Substitutions in a nanobody against the RQC P-site tRNA stabilizing factor

A loop phenylalanine marks the site considered here on the target, the RQC P-site tRNA stabilizing factor, offering a nonpolar ring on a surface rich in arginine and lysine. The binder is a 120-residue nanobody. All structures are computer models, and every effect on binding is predicted from them rather than measured.

Target sequence: MRIDKFLKNSRIIKRRTVAKEACEQGRVLVNGKIAKPGTLVNVGDIIEINFGTRTMKIEVLQLLEHVTKDNAHNMYNII

Starting binder: DVQLVESGGGLVQAGGSLRLSCAASGFIINVLIDYWGRQAPGKGREWVSDILVDTGRVYYASSVKGRFTISRDNAKNTLYLQMNNLKPEDTALYYCVKLYFSSGEFGEVWGQGTQVTVSS

The predicted pose of the binder on its target:
């Protein structure tokens, strides 16, 4: 699954255009490497999202194509 | 210019409770995350808790989990932190931050902070 879609589906960054911009500004790392919007992510990958002074670090748990507001958080675990 | 103003800090004995508030002086479009941080004297800033604005999902640092509760009044765009069972190590300047995305840019608005002092 593309990282920009993952961020949207997991609702960490709900708007895909905002998720793409975060990647383009070098704010998103996948397994320690700066990601592009099209970088593929898999279960077990470690994602860091730099929102400025707040950096969120997560582990990918599931790749859900069809999400609800209530199950989106099952896609990841905050570490 | 939008300003964030924290309130509700003070001196409290260990085991006590305080409720912090963070009010904005104006409107901020496209807030992604509201969060509380703290800074103890002579130490770096520490993230305490955040809330994802779009989902209402909340997260806590391990040091405060089970004792602190973050909440938000959507109508007033006001952020709260209920702090229970306070410990001396919770002594810090507590500040709120709003993280937003506008016009292709990520931005932050910071409060000045409110002092919380917990005596043993």
């Amino acid at each position: 699954m593309r990282i920009d879609k993952f961020l949207k589906n997991s609702r960490i960054i709900k708007r895909r255009t905002v998720a793409k911009e975060a990647c383009e500004q070098g704010r998103v790392l996948v397994n320690g490497k700066i990601a592009k919007p099209g970088t593929l992510v898999n279960v077990g990958d470690i994602i860091e999202i730099n929102f400025g002074t707040r950096t969120m670090k997560i582990e990918v748990l599931q790749l859900l194509e069809h999400v609800t507001k209530d199950n989106a958080h099952n896609m990841y675990n905050i570490i | 210019d939008v300003q964030l103003v924290e309130s509700g800090g003070g001196l409290v004995q260990a085991g006590g409770s305080l409720r912090l508030s963070c009010a904005a002086s104006g409107f901020i479009i496209n807030v992604l995350i509201d969060y509380w941080g703290r800074q103890a004297p002579g130490k770096g800033r520490e993230w305490v808790s955040d809330i994802l604005v779009d989902t209402g999902r909340v997260y806590y640092a391990s040091s405060v989990k089970g004792r602190f509760t973050i909440s938000r009044d959507n109508a007033k765009n006001t952020l709260y932190l209920q702090m229970n069972n306070l410990k001396p190590e919770d002594t810090a300047l507590y500040y709120c931050v709003k993280l937003y995305f506008s016009s292709g840019e990520f931005g932050e608005v910071w409060g000045q902070g409110t002092q919380v002092t917990v005596s043993s």

Numbering runs sequentially along each chain, without an antibody scheme. Each round makes one substitution in the running best, initially the starting binder.

Round 1 makes D54R in CDR2, where the aspartate lies against target K14. Predicted binding trails that of the running best. The variant has no reliable placement on the target, possibly because arginine brings positive charge close to target R11 and K14.

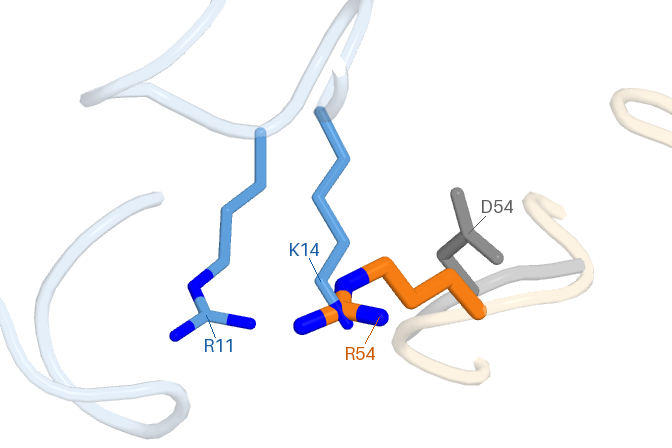
D54R laid onto the earlier design's pose, with the old side chain gray, the new one orange, and target R11 and K14 blue. In every panel, a dashed line is a polar contact in that particular model; the text follows the consensus of the predictions, so the two can differ.

Round 2 tests F106Y in CDR3, whose phenylalanine contacts target V18, E21, A22, Q25 and R27. According to the prediction, the variant binds worse than the running best. Its bound position is uncertain, but the added hydroxyl may be hard to bury against this largely helical patch.

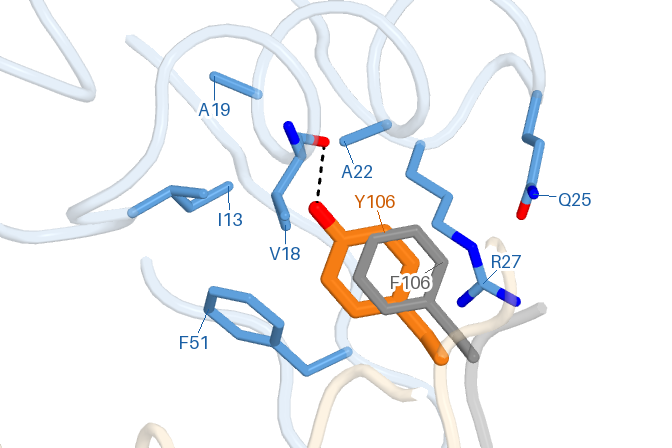
F106Y with target residues including V18, A22, Q25 and R27.

Round 3 introduces Y59T in CDR2, replacing a tyrosine that hydrogen-bonds to target Y76 and rests on I78. By the model's reckoning, the variant is a stronger binder, and it becomes the running best. Threonine only grazes target I78, but binder R57 gains contact with target Y76 and a hydrogen bond to the H73 backbone, while binder L52 reaches target I12. The smaller residue probably lets its neighbours settle closer, although binder E108 loses a hydrogen bond to the target T53 backbone.

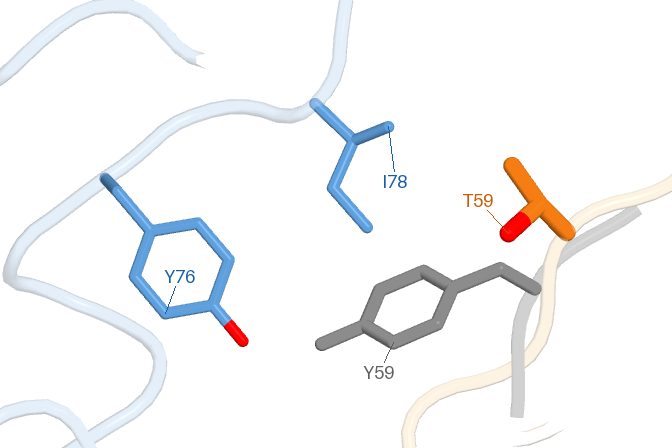
Y59T beside target Y76 and I78.

Round 4 makes R57Q at that CDR2 arginine, which bonds to the target H73 backbone and lies along H73, Y76 and I78. The binder bearing R57Q is predicted to engage less tightly than the running best. Glutamine merely brushes the same residues, suggesting that arginine's reach matters.

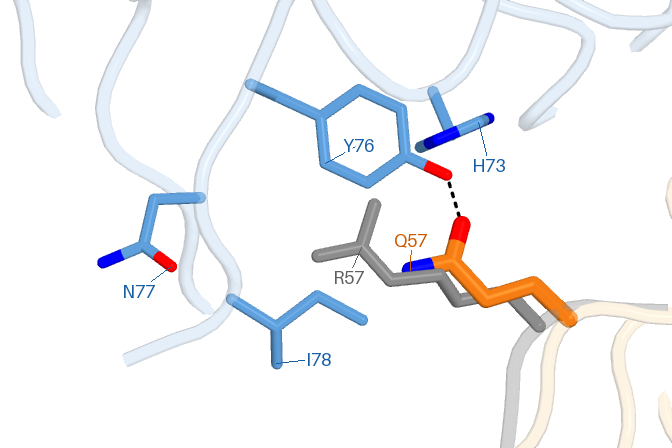
R57Q beside target H73, Y76, N77 and I78.

Round 5 tests F101I in CDR3, where the ring covers target V18 and E21. Introducing F101I sharply lowers predicted affinity. No dependable bound arrangement emerges; branched isoleucine may be unable to reproduce a flat ring's fit against the helix.

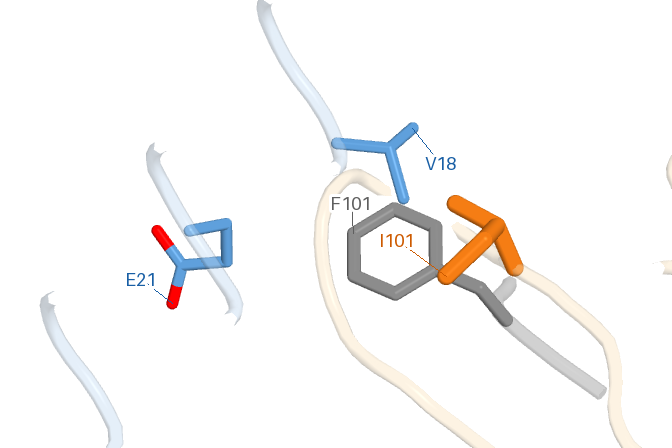
F101I beside target V18 and E21.

Round 6 makes F106R, replacing the ring that spans the target patch from V18 to R27. Computed binding falls far behind that of the running best. The model cannot place this variant with confidence, plausibly because a flexible cation suits neither nonpolar target V18 and A22 nor positive R27.

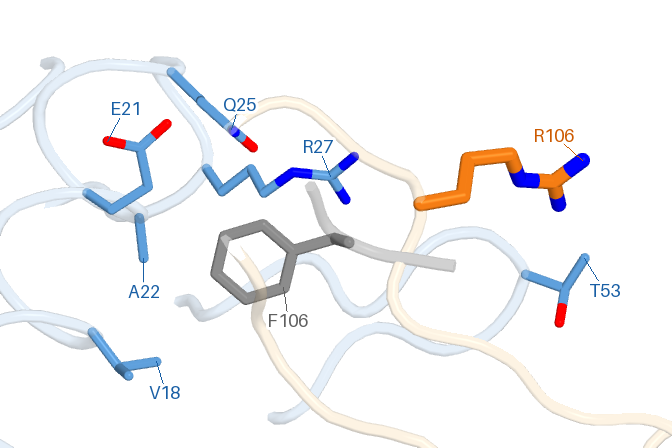
F106R with target residues including V18, E21, A22, Q25 and R27.

Round 7 introduces I33T in CDR1, where isoleucine touches the target's loop phenylalanine, F51. The prediction has the variant binding worse than the running best. Threonine holds no stable contact, and binder L32, L52 and L99 lose packing against target F51, I12 and R54, respectively. Loosening this nonpolar cluster apparently outweighs new polar contacts, including salt bridges from binder D54 to target R11 and K14.

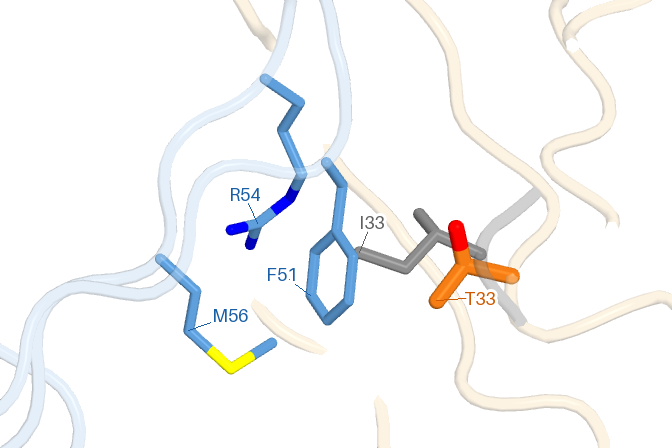
I33T beside target F51, R54 and M56.

Round 8 tests D54G, removing the CDR2 side chain next to target K14. By the model's reckoning, the variant is about as good a binder as the running best, which stays unchanged. Glycine scarcely meets target R11 and K14, so the aspartate's packing seems to add little.

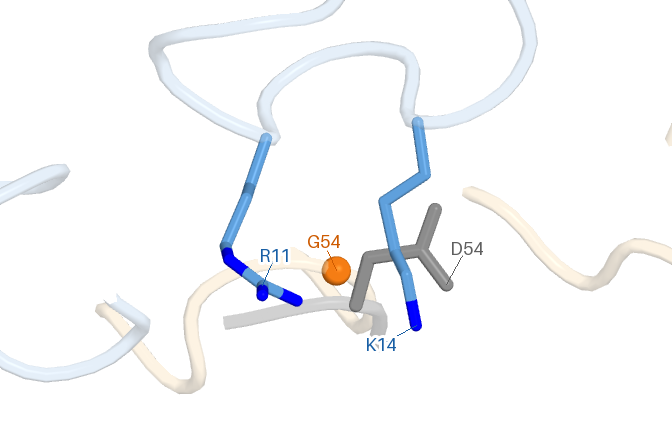
D54G beside target R11 and K14.

Round 9 makes F101N, putting a small amide in place of the ring on target V18 and E21. The binder bearing F101N is expected to engage far less tightly than the running best. As with isoleucine, its placement is unresolved. That both polar and aliphatic replacements fare poorly suggests a need for the broad aromatic surface.

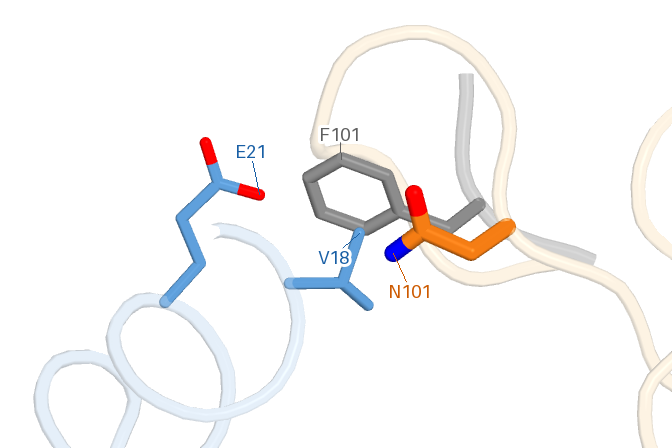
F101N beside target V18 and E21.

Round 10 tests I33L, shifting the branch point of the CDR1 side chain that contacts target F51. Introducing I33L raises predicted affinity, and the substitution is carried forward. Leucine keeps target F51 and also reaches target R54, while binder L52 now touches the same ring. Unlike threonine, leucine preserves the nonpolar bulk, and its shape probably fits better than isoleucine's.

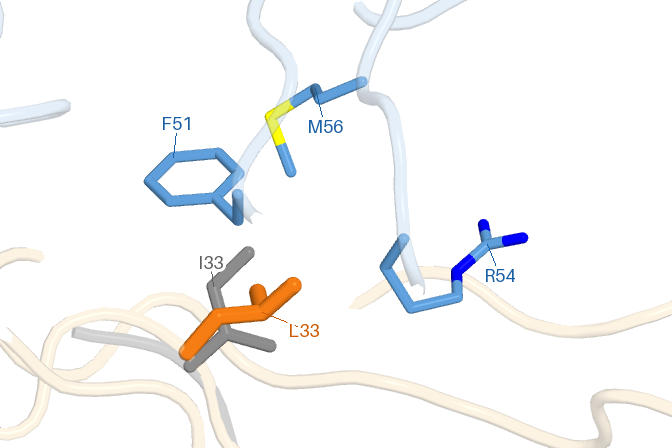
I33L beside target F51, R54 and M56.

Round 11 introduces D54S, where aspartate now touches target K14 and hydrogen-bonds to its backbone. Modelled binding resembles that of the running best, so aspartate stays. Serine bonds to the target R11 backbone instead, and binder L52 loses contact with target F51. One backbone hydrogen bond may simply stand in for another.

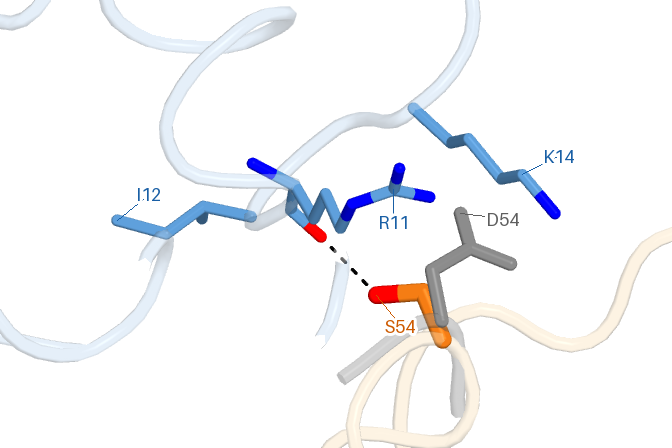
D54S beside target R11, I12 and K14.

Round 12 makes L99A in CDR3, shortening a leucine that lies against target F51 and R54. According to the prediction, the variant binds better, and it becomes the running best. Alanine retains only the contact with target F51, which binder L52 loses. Binder D54 gains a salt bridge to target R11 and a backbone hydrogen bond with K69, and binder R57 bonds to the target Y76 backbone. Less bulk here may let CDR2 seat more closely.

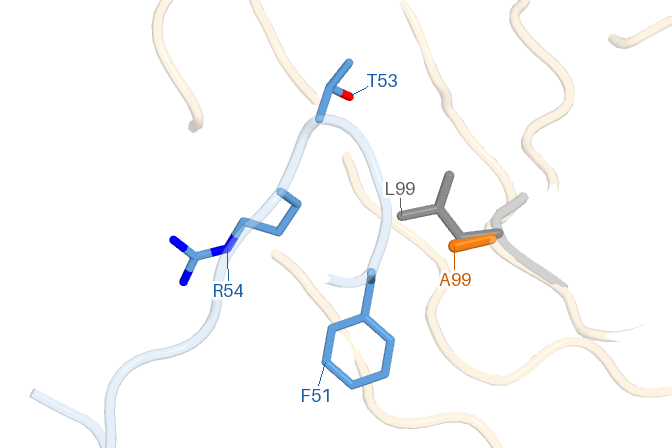
L99A beside target F51, T53 and R54.

Round 13 tests L32S in CDR1, at another leucine resting on target F51. By the model's reckoning, the variant is a much weaker binder than the running best. Serine still touches that ring, but binder F101 and F106 now meet it too, giving up target E21 and V18, respectively. The CDR3 rings may be shifting to fill the space leucine leaves.

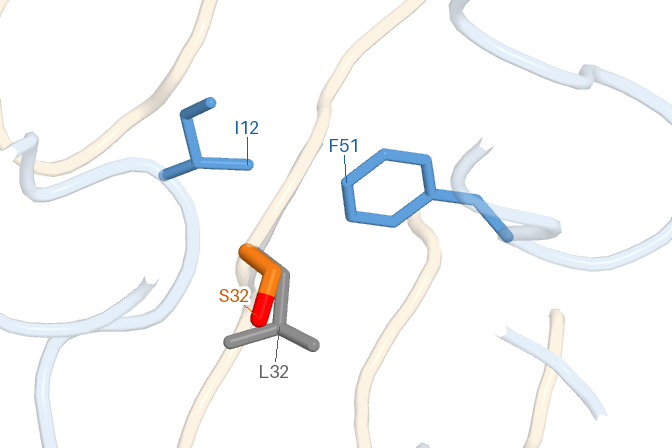
L32S beside target I12 and F51.

Round 14 introduces D54Y, where aspartate now forms salt bridges with target R11 and K14 and a backbone hydrogen bond with K69. The binder bearing D54Y is predicted to engage about as tightly as the running best, and is not adopted. Tyrosine lies against target R11 and K14, and binder R57 moves its hydrogen bond from the backbone of target Y76 to its side chain. The salt bridges appear dispensable, perhaps because water competes for them.

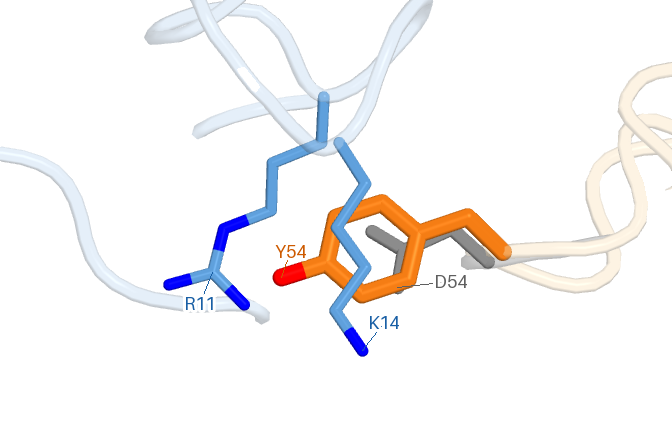
D54Y beside target R11 and K14.

Round 15 makes E108L in CDR3, where glutamate contacts target G52 and T53 and hydrogen-bonds to both the backbone and side chain of T53. Introducing E108L greatly lowers computed affinity. The model finds no convincing complex, probably because leucine cannot accept the hydrogen bonds that hold this loop.

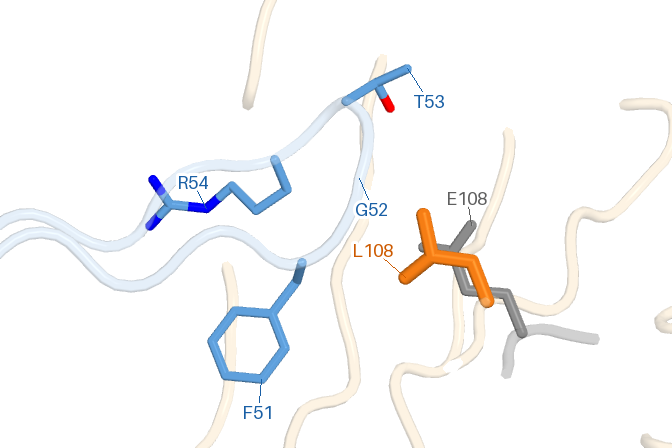
E108L beside target F51, G52, T53 and R54.

Round 16 tests D50I in CDR2, replacing the salt-bridge partner of target R54. Predicted binding trails that of the running best by a wide margin. Isoleucine touches the arginine but cannot balance its charge, and binder L33, L52 and A99 lose contact with target R54, I12 and F51, respectively. The salt bridge likely organizes the surrounding packing.

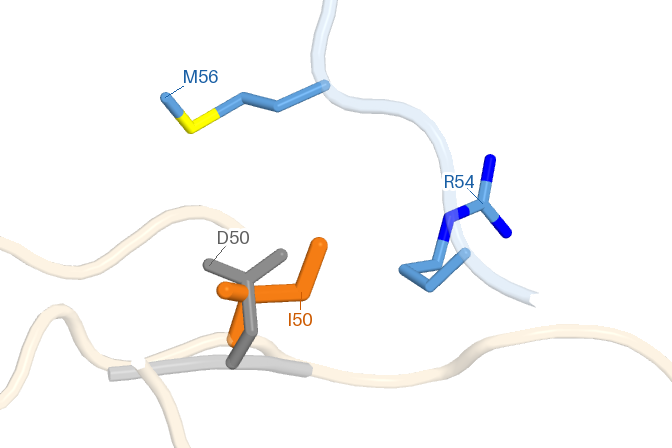
D50I beside target R54 and M56.

Round 17 introduces G104I in CDR3, where the glycine backbone hydrogen-bonds to target Q25. According to the prediction, the variant binds worse than the running best. The bond persists, so the contacts do not explain the result; the loop may need glycine's flexibility.

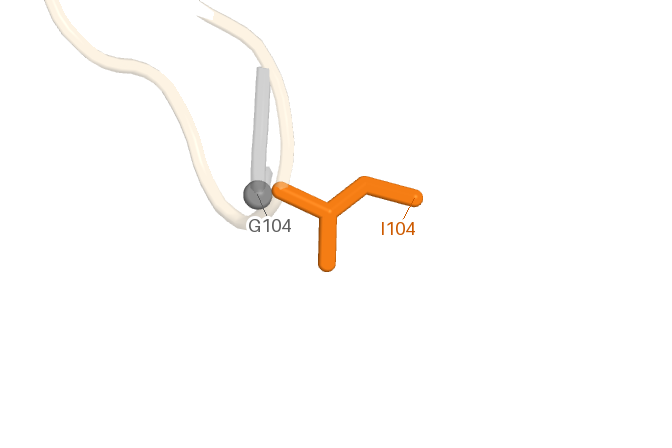
G104I, with no target residue near enough to be drawn.

Round 18 makes F106L, exchanging the ring on target V18, E21, A22, Q25 and R27 for an aliphatic side chain. By the model's reckoning, the variant is a far weaker binder than the running best. Leucine contacts only target R27 and F51, and binder R57 loses its packing against target H73. Hydrophobicity alone seems insufficient to hold the helix.

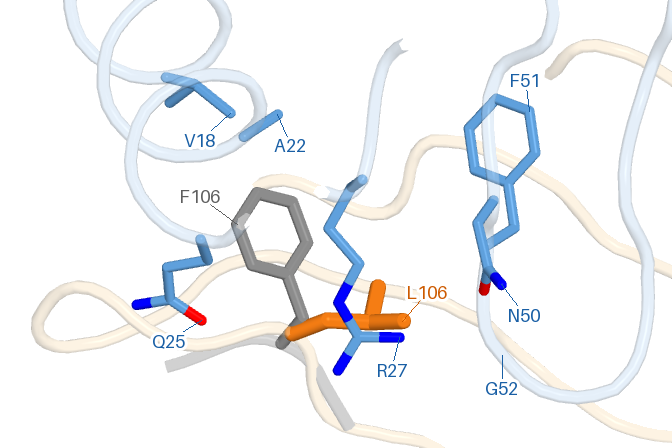
F106L with target residues including V18, A22, Q25, R27 and F51.

The best design overall carries Y59T, I33L and L99A, and is predicted to bind far better than the starting binder, with a confidently modelled interface.

Final binder: DVQLVESGGGLVQAGGSLRLSCAASGFIINVLLDYWGRQAPGKGREWVSDILVDTGRVTYASSVKGRFTISRDNAKNTLYLQMNNLKPEDTALYYCVKAYFSSGEFGEVWGQGTQVTVSS

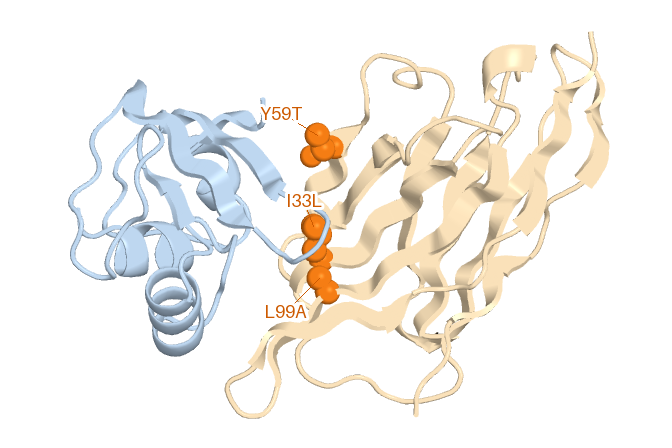
The whole final complex, with the target pale blue, the binder pale orange, and side chains that differ from the start as orange spheres.

Against this target, the predictions favor a nonpolar cluster around target F51, with leucine at binder positions 32 and 33 and a small alanine at 99. They favor phenylalanine at binder positions 101 and 106 over the helix bearing target V18 and E21, with glycine at 104 between them. Acidic binder residues suit the loop beside target F51: D50 pairs with target R54, and E108 hydrogen-bonds to target T53. Near target H73, Y76 and I78, the preferred binder pair is a long arginine at 57 and a compact threonine at 59.

Binder position 54 is permissive, accepting aspartate, glycine, serine or tyrosine, though arginine lowers predicted binding. Elsewhere, the predictions argue against small polar residues at binder positions 32 and 33, nonpolar replacements for D50 or E108, and altering the rings of F101 or F106, the latter even by a single hydroxyl.